The starting design, an 86-residue minibinder, lay against its target, a DUF4274 domain-containing protein from Gammaproteobacteria, mainly through its first two helices.

Target: MTLFIHVPRDATPETLWHMCLDYNWDDGFAFPQAIADHPNCDLAVALELFWLSNAISIYLGEVSNGAYNADWRCFCSSITQRILSGHYVQGATSFQVPLTKVQIYKYRKLGVPSLLLGGSWSV

Starting design: MSLESARRFAERQRKYKDGGRIFRLLRIPYEPEEQVKIVEKFLEIIEELKDSKDPEDRELYEFLLALKPAFEEFIEEYRRRKRRAQ

Here is the predicted structure of the unmutated complex.
């Protein structure tokens, strides 16, 4: 089966979000990058990509650098930088971080910006 | 990866409804030897959480305990491959 997935130019944020949820990350990073680059990719879709890719592990210093994981690290660093620099706009789609309230508190104590935790900490 | 980091990693995977996800997310960022070390830490966490009364610990315990046979096979498969390569 070909995994070239066409991302329609007029895809809504909700369509992009569903595509992220259905994607099997064993198939590489070209498709997630196409979503991240899509003009309708909003903050919620970008945050979903961040958590689905496990980019939080890089942010927490839980992964060693190596040629083996360079493509993954490159994707994760790019999406993280874009989110934190305000590249993505907040749209109608809301993001639910895959953490309990207790876990969100613990992650904030580790220094994770509130924006990465679902924006419950506005601004 | 520290034991605390492995615990946080496992806690994140519990929220997703796909038990295979924990293994897929080990294979992408980590070398096979480190993957095994992390899975060994999951087994340690099972023992540490065994008697905890904290509700989040109970949920994490049940999640990891259900995967324990898969963790044990993951480690054994690595050891079999290591022996064949020698």
């Amino acid at each position: 089966m070909t995994l070239f997935i066409h991302v329609p130019r007029d895809a809504t944020p909700e369509t992009l979000w569903h595509m992220c949820l259905d994607y099997n990350w064993d198939d590489g990073f070209a498709f997630p990058q196409a979503i991240a680059d899509h003009p309708n990719c909003d903050l919620a879709v970008a945050l979903e990509l961040f958590w689905l890719s496990n980019a939080i592990s890089i942010y927490l210093g839980e992964v060693s650098n190596g040629a083996y994981n360079a493509d993954w690290r490159c994707f994760c660093s790019s999406i993280t930088q874009r989110i934190l620099s305000g590249h993505y706009v907040q749209g109608a789609t809301s993001f639910q971080v895959p953490l309990t309230k207790v876990q969100i508190y613990k992650y904030r104590k580790l220094g994770v910006p509130s924006l990465l935790l679902g924006g419950s900490w506005s601004v | 990866m520290s034991l605390e980091s492995a615990r946080r990693f496992a806690e994140r995977q519990r929220k997703y409804k796909d038990g295979g996800r924990i293994f897929r997310l080990l294979r992408i960022p980590y070398e096979p030897e480190e993957q095994v070390k992390i899975v060994e830490k999951f087994l340690e966490i099972i023992e540490e959480l065994k008697d905890s009364k904290d509700p989040e610990d109970r949920e994490l315990y049940e999640f990891l305990l259900a995967l324990k046979p898969a963790f044990e096979e993951f480690i054994e498969e690595y050891r079999r491959r290591k022996r064949r390569a020698q």

On binder helix 1, R12 packed against target W51, I56 and L99 and hydrogen-bonded to N54, S57 and Y107, while R8 formed a salt bridge with target E62. Helix 2 and the following loop met target W25, V63, Y68, N69 and W72. All structures and binding changes here were computed, and none was checked by measurement. The starting design served as the first lead.

R21F was a predicted setback. The helix 2 arginine had only grazed target L52, and the mutant could not be placed reliably, so the contacts offered little explanation.

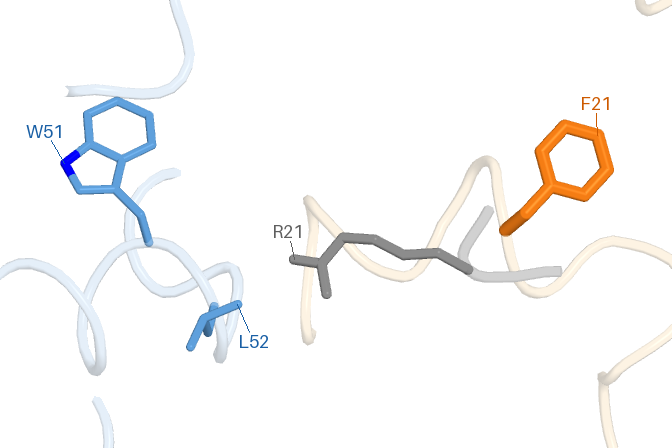
R21F laid onto the earlier pose near target W51 and L52, with the old side chain gray, the new one orange and target residues blue. In every panel, a dashed line is a polar contact in that particular model; the text follows the consensus of the predictions, so the two can differ.

R12E/K15L/E31A shifted predicted binding unfavorably, leaving no dependable pose. Binder K15 had rested on target P98, and E31 on Y68. Reversing the charge of the well-connected R12 was the obvious suspect, though its effect was not isolated.

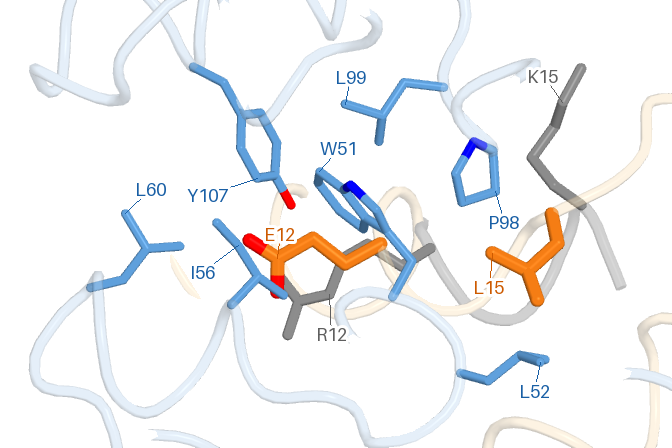
R12E and K15L laid onto the earlier pose, with target W51, I56, P98 and Y107.

E11H was a computed loss for binding. The helix 1 glutamate had packed against target Q103, and with histidine the pose became uncertain, more than that modest contact would explain.

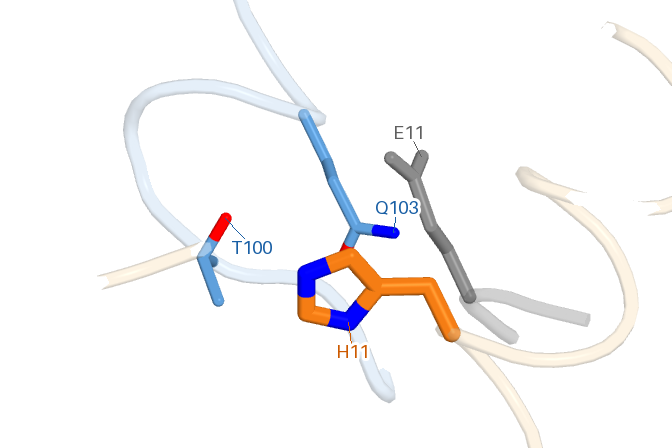
E11H beside target T100 and Q103.

The R8F/K15L/E56H mutant was expected to bind about as well as the current lead. F8 gave up the salt bridge to target E62 but lay against Q103, K106 and Y107, with a backbone hydrogen bond to Q103. L15 touched target P98 and L99, H56 on helix 4 let go of T100, and binder E4 paired with K106. Gains and losses may have cancelled, so none of these mutations was kept.

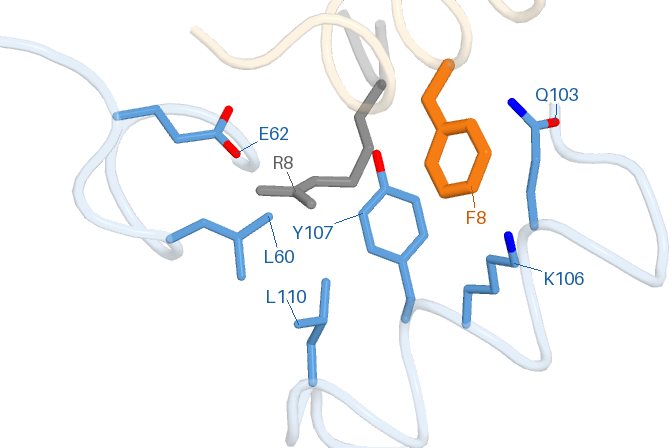
R8F among target E62, Q103, K106 and Y107.

R21I came out as a predicted setback, with no trustworthy pose. Two hydrophobic replacements had now failed beside target L52, suggesting that arginine's charge or flexible reach mattered despite its slight contact.

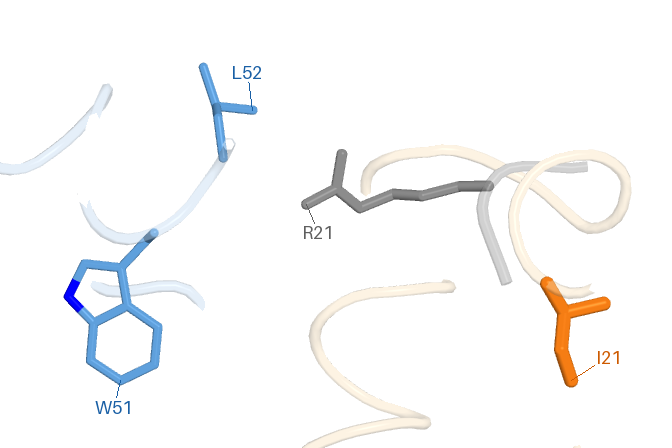
R21I laid onto the earlier pose near target W51 and L52.

Placed in the current lead, R8F/Y30F/E31L weakened modelled binding and left the docking unresolved. It removed the charge facing target E62 and made the loop residues on V63 and Y68 greasier. No single mutation could be blamed.

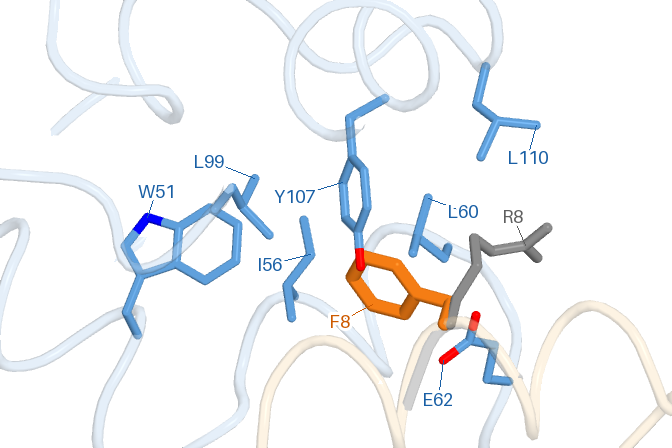
R8F laid onto the earlier pose, with target E62, Y107 and L110.

L25N/I28V/E31M was a predicted loss, again without a reliable pose. Binder L25 had packed on target N54, I28 on W25 and W72, and E31 on Y68. A polar residue and a shorter one may have thinned the hydrophobic face of helix 2.

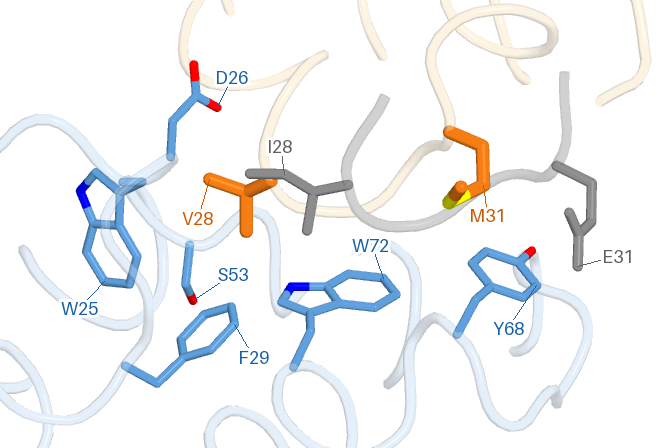
I28V and E31M near target W25, Y68 and W72.

The E11F mutant was expected to bind less tightly than the current lead and had no well-defined pose. Like histidine, phenylalanine put an uncharged ring beside target Q103, so either the ring fitted poorly or the acid was missed.

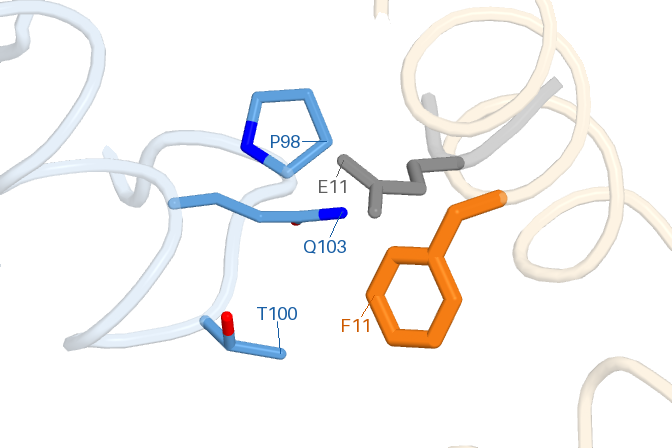
E11F beside target P98, T100 and Q103.

For E11Q/K15G/E31D, the prediction was a setback, with the pose in doubt. The original side chains had touched target Q103, P98 and Y68, respectively. Glycine removes packing and tends to loosen a helix, but the lost charge at 11 or the shorter acid at 31 could also have contributed.

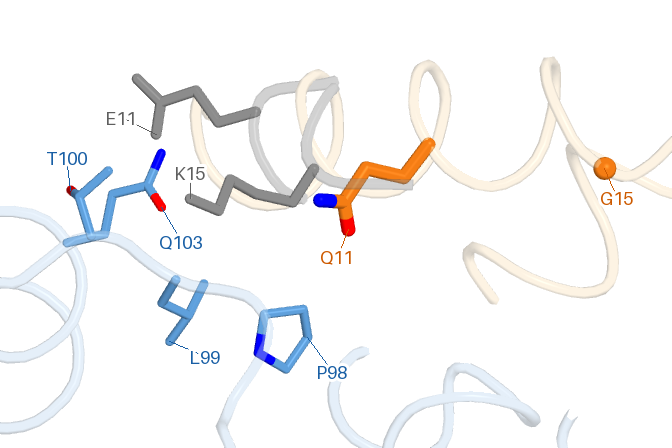
K15G and E11Q laid onto the earlier pose near target P98 and Q103.

P29A shifted predicted binding strongly in the binder's favor and became the current lead. At the end of helix 2, alanine kept the backbone hydrogen bond to target N69 and the packing on W72, but lost V63. Binder R21 now hydrogen-bonded to the backbone of target W51, and R27 formed a salt bridge with D26. Proline lacks an amide hydrogen and restricts the backbone, so removing it probably let the helix settle better.

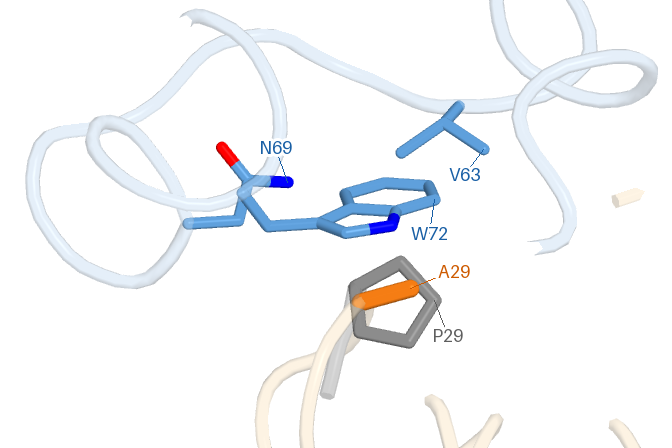
P29A with target V63, N69 and W72.

E31S was neutral in the calculation and was not kept. Serine still touched target Y68, while binder R24 picked up target N24 and I28 picked up target F29. This loop position apparently did not need its charge.

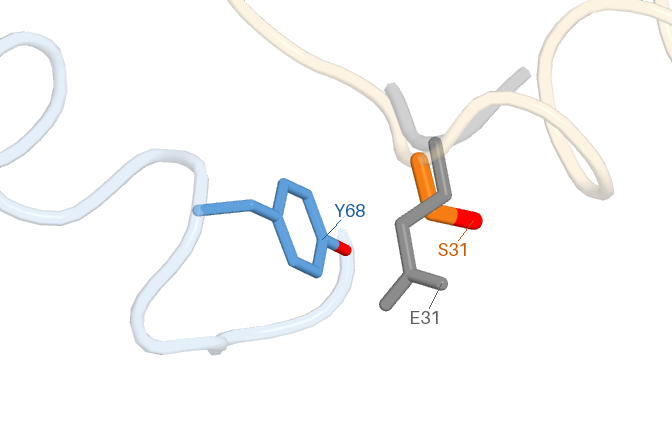
E31S beside target Y68.

The Y30D mutant was expected to bind far less tightly than the current lead, and no convincing pose emerged. The tyrosine had packed on target V63. Aspartate offers little nonpolar surface to a valine and might also have been repelled by nearby target E62.

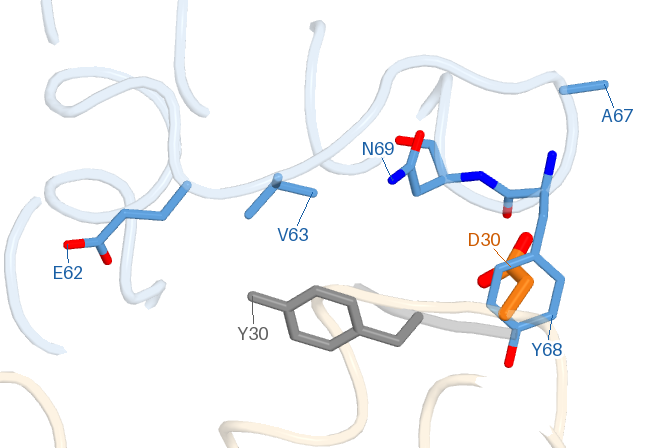
Y30D laid onto the earlier pose near target E62, V63 and Y68.

R12Q/I28M/P55E was a large predicted setback. In the current lead, R12 had a salt bridge to target E62 as well as its hydrogen bonds to N54, S57 and Y107, whereas Q12 merely packed on W51 and P98. M28 retained target W25 and W72 and added F29, and binder position 55 made no steady contact either way. The lost arginine network was the likeliest cause.

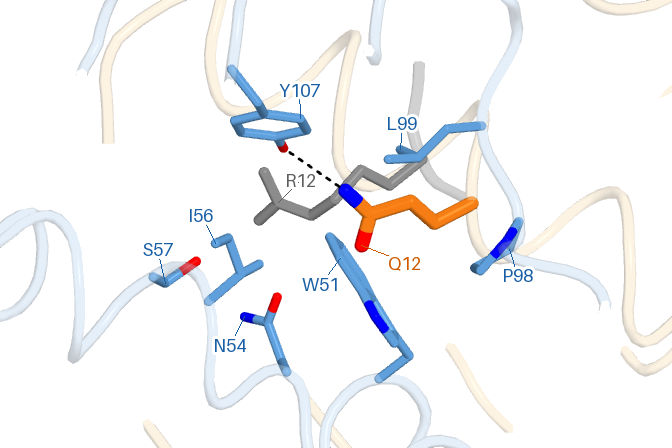
R12Q among target W51, N54, S57, P98 and Y107.

A29M improved modelled binding and became the current lead. Methionine made the same contacts as alanine, a backbone hydrogen bond to target N69 and packing on W72. Its longer side chain may have filled the space better, but the contacts alone did not explain the gain.

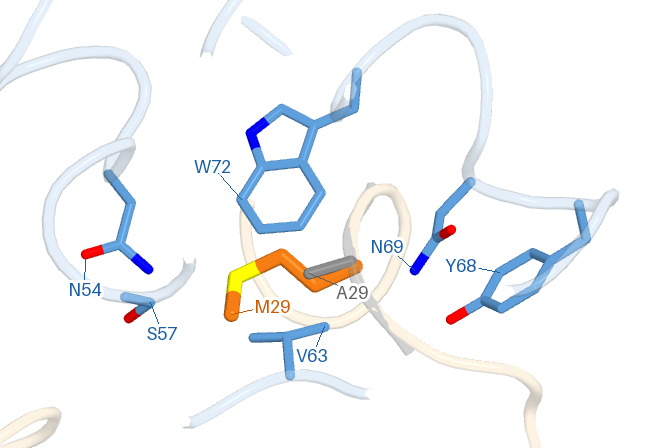
A29M near target N54, N69 and W72.

M29Q was predicted to be binding-neutral, so methionine stayed. Glutamine held on to target N69 and W72 and added a hydrogen bond to N54, which binder F9 no longer touched. The site seemed to accept a long, flexible side chain whether polar or not.

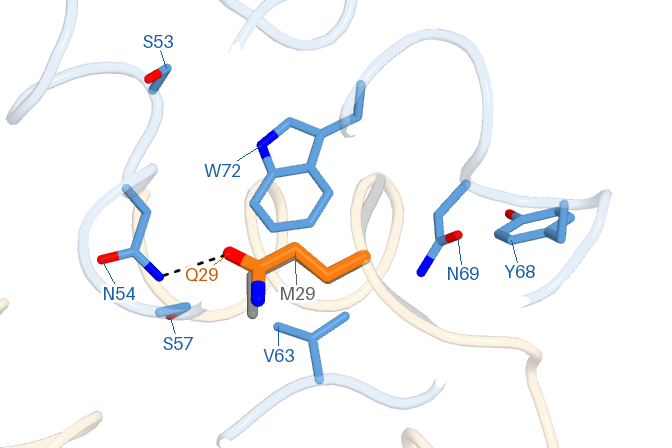
M29Q near target N54, N69 and W72.

The R12A/I28V/M29I mutant was expected to bind less tightly than the current lead, and its pose shifted. A12 touched only target P98, forfeiting arginine's polar network, and V28 just brushed W72 and its neighbors. I29 kept target N69 and W72 and added N54 and V63. Shortening 12 and 28 plausibly cost more than that could repay.

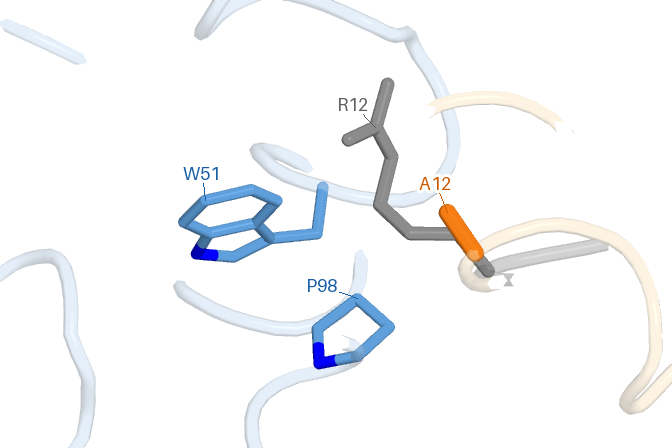
R12A with target W51 and P98, the old binder laid onto the new pose.

K15E amounted to no real change in predicted binding, and lysine stayed. Glutamate still packed on target P98, though not L99. Tolerance of a charge reversal suggested that the side chain's aliphatic stem was doing the work.

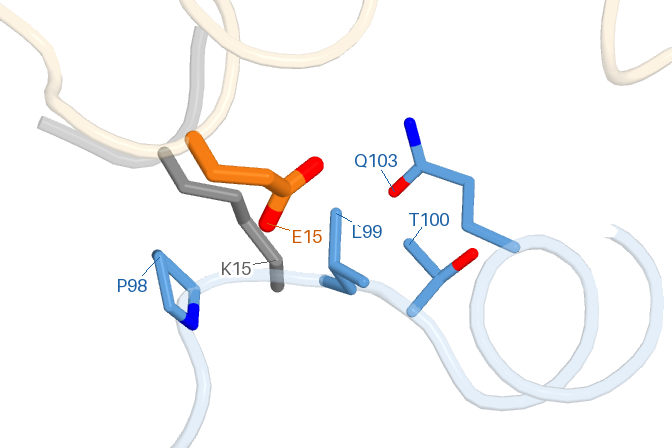
K15E beside target P98 and L99.

R14A/L25F/Y30F shifted computed binding favorably and became the current lead. R14 on helix 1 had scarcely reached target T100, and alanine made no steady contact. F25 extended leucine's packing on target N54 to W25 and S53, while F30 stayed on V63 but lost a backbone hydrogen bond to Y68. Binder Q13 replaced R12 as hydrogen-bond partner to target N54. The broader footprint of F25 was a plausible, unisolated source of the gain.

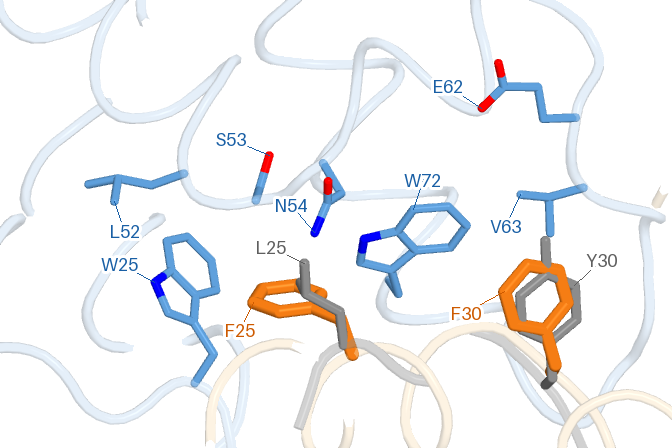
L25F and Y30F with target W25, S53, N54 and V63.

The reversion F30Y was neutral by prediction, so phenylalanine stayed. Both rings packed on target V63, and with tyrosine, binder R12 regained its hydrogen bond to N54 but lost the E62 salt bridge. The hydroxyl thus seemed dispensable, pointing to R14A, L25F or both for the preceding gain.

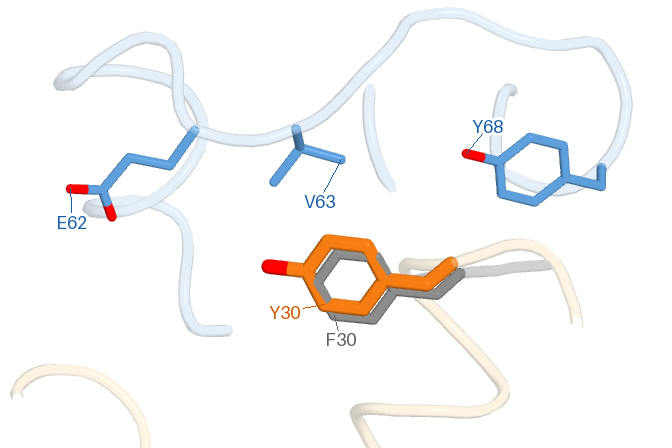
F30Y near target E62, V63 and Y68.

The best design overall carried R14A/L25F/P29M/Y30F. It had a confidently modelled interface and was predicted to bind far better than the start.

Final design: MSLESARRFAERQAKYKDGGRIFRFLRIMFEPEEQVKIVEKFLEIIEELKDSKDPEDRELYEFLLALKPAFEEFIEEYRRRKRRAQ

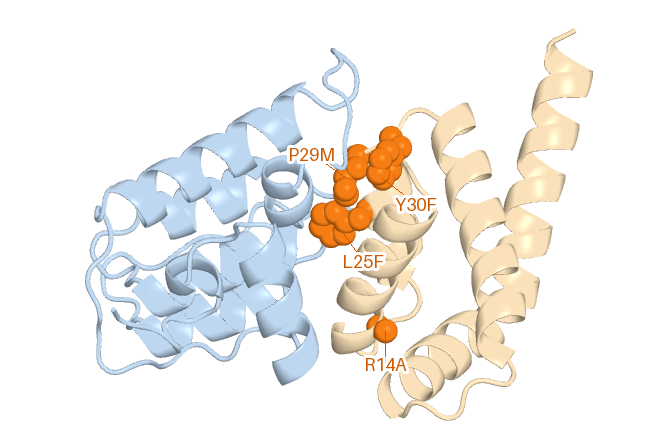
The final complex, target pale blue and binder pale orange, with side chains that differ from the start as orange spheres.

For this target, the predictions favor an arginine at binder position 12, packing on target W51 and I56 while making polar contacts with S57, Y107 and E62. Every mutant lacking it fared worse, although each carried other mutations. Binder R8 also paired with target E62, and in the final design R24 and R27 paired with D26. Along helix 2 and its loop, the models favor probably an aromatic at 25 against target W25, a hydrophobe such as isoleucine at 28 against W25 and W72, methionine or glutamine at 29 beside W72 with the backbone bonded to N69, and phenylalanine or tyrosine at 30 on V63. Binder positions 15 and 31 allowed some latitude. The predictions argue against proline at 29, aspartate at 30, rings in place of E11 and hydrophobes in place of R21.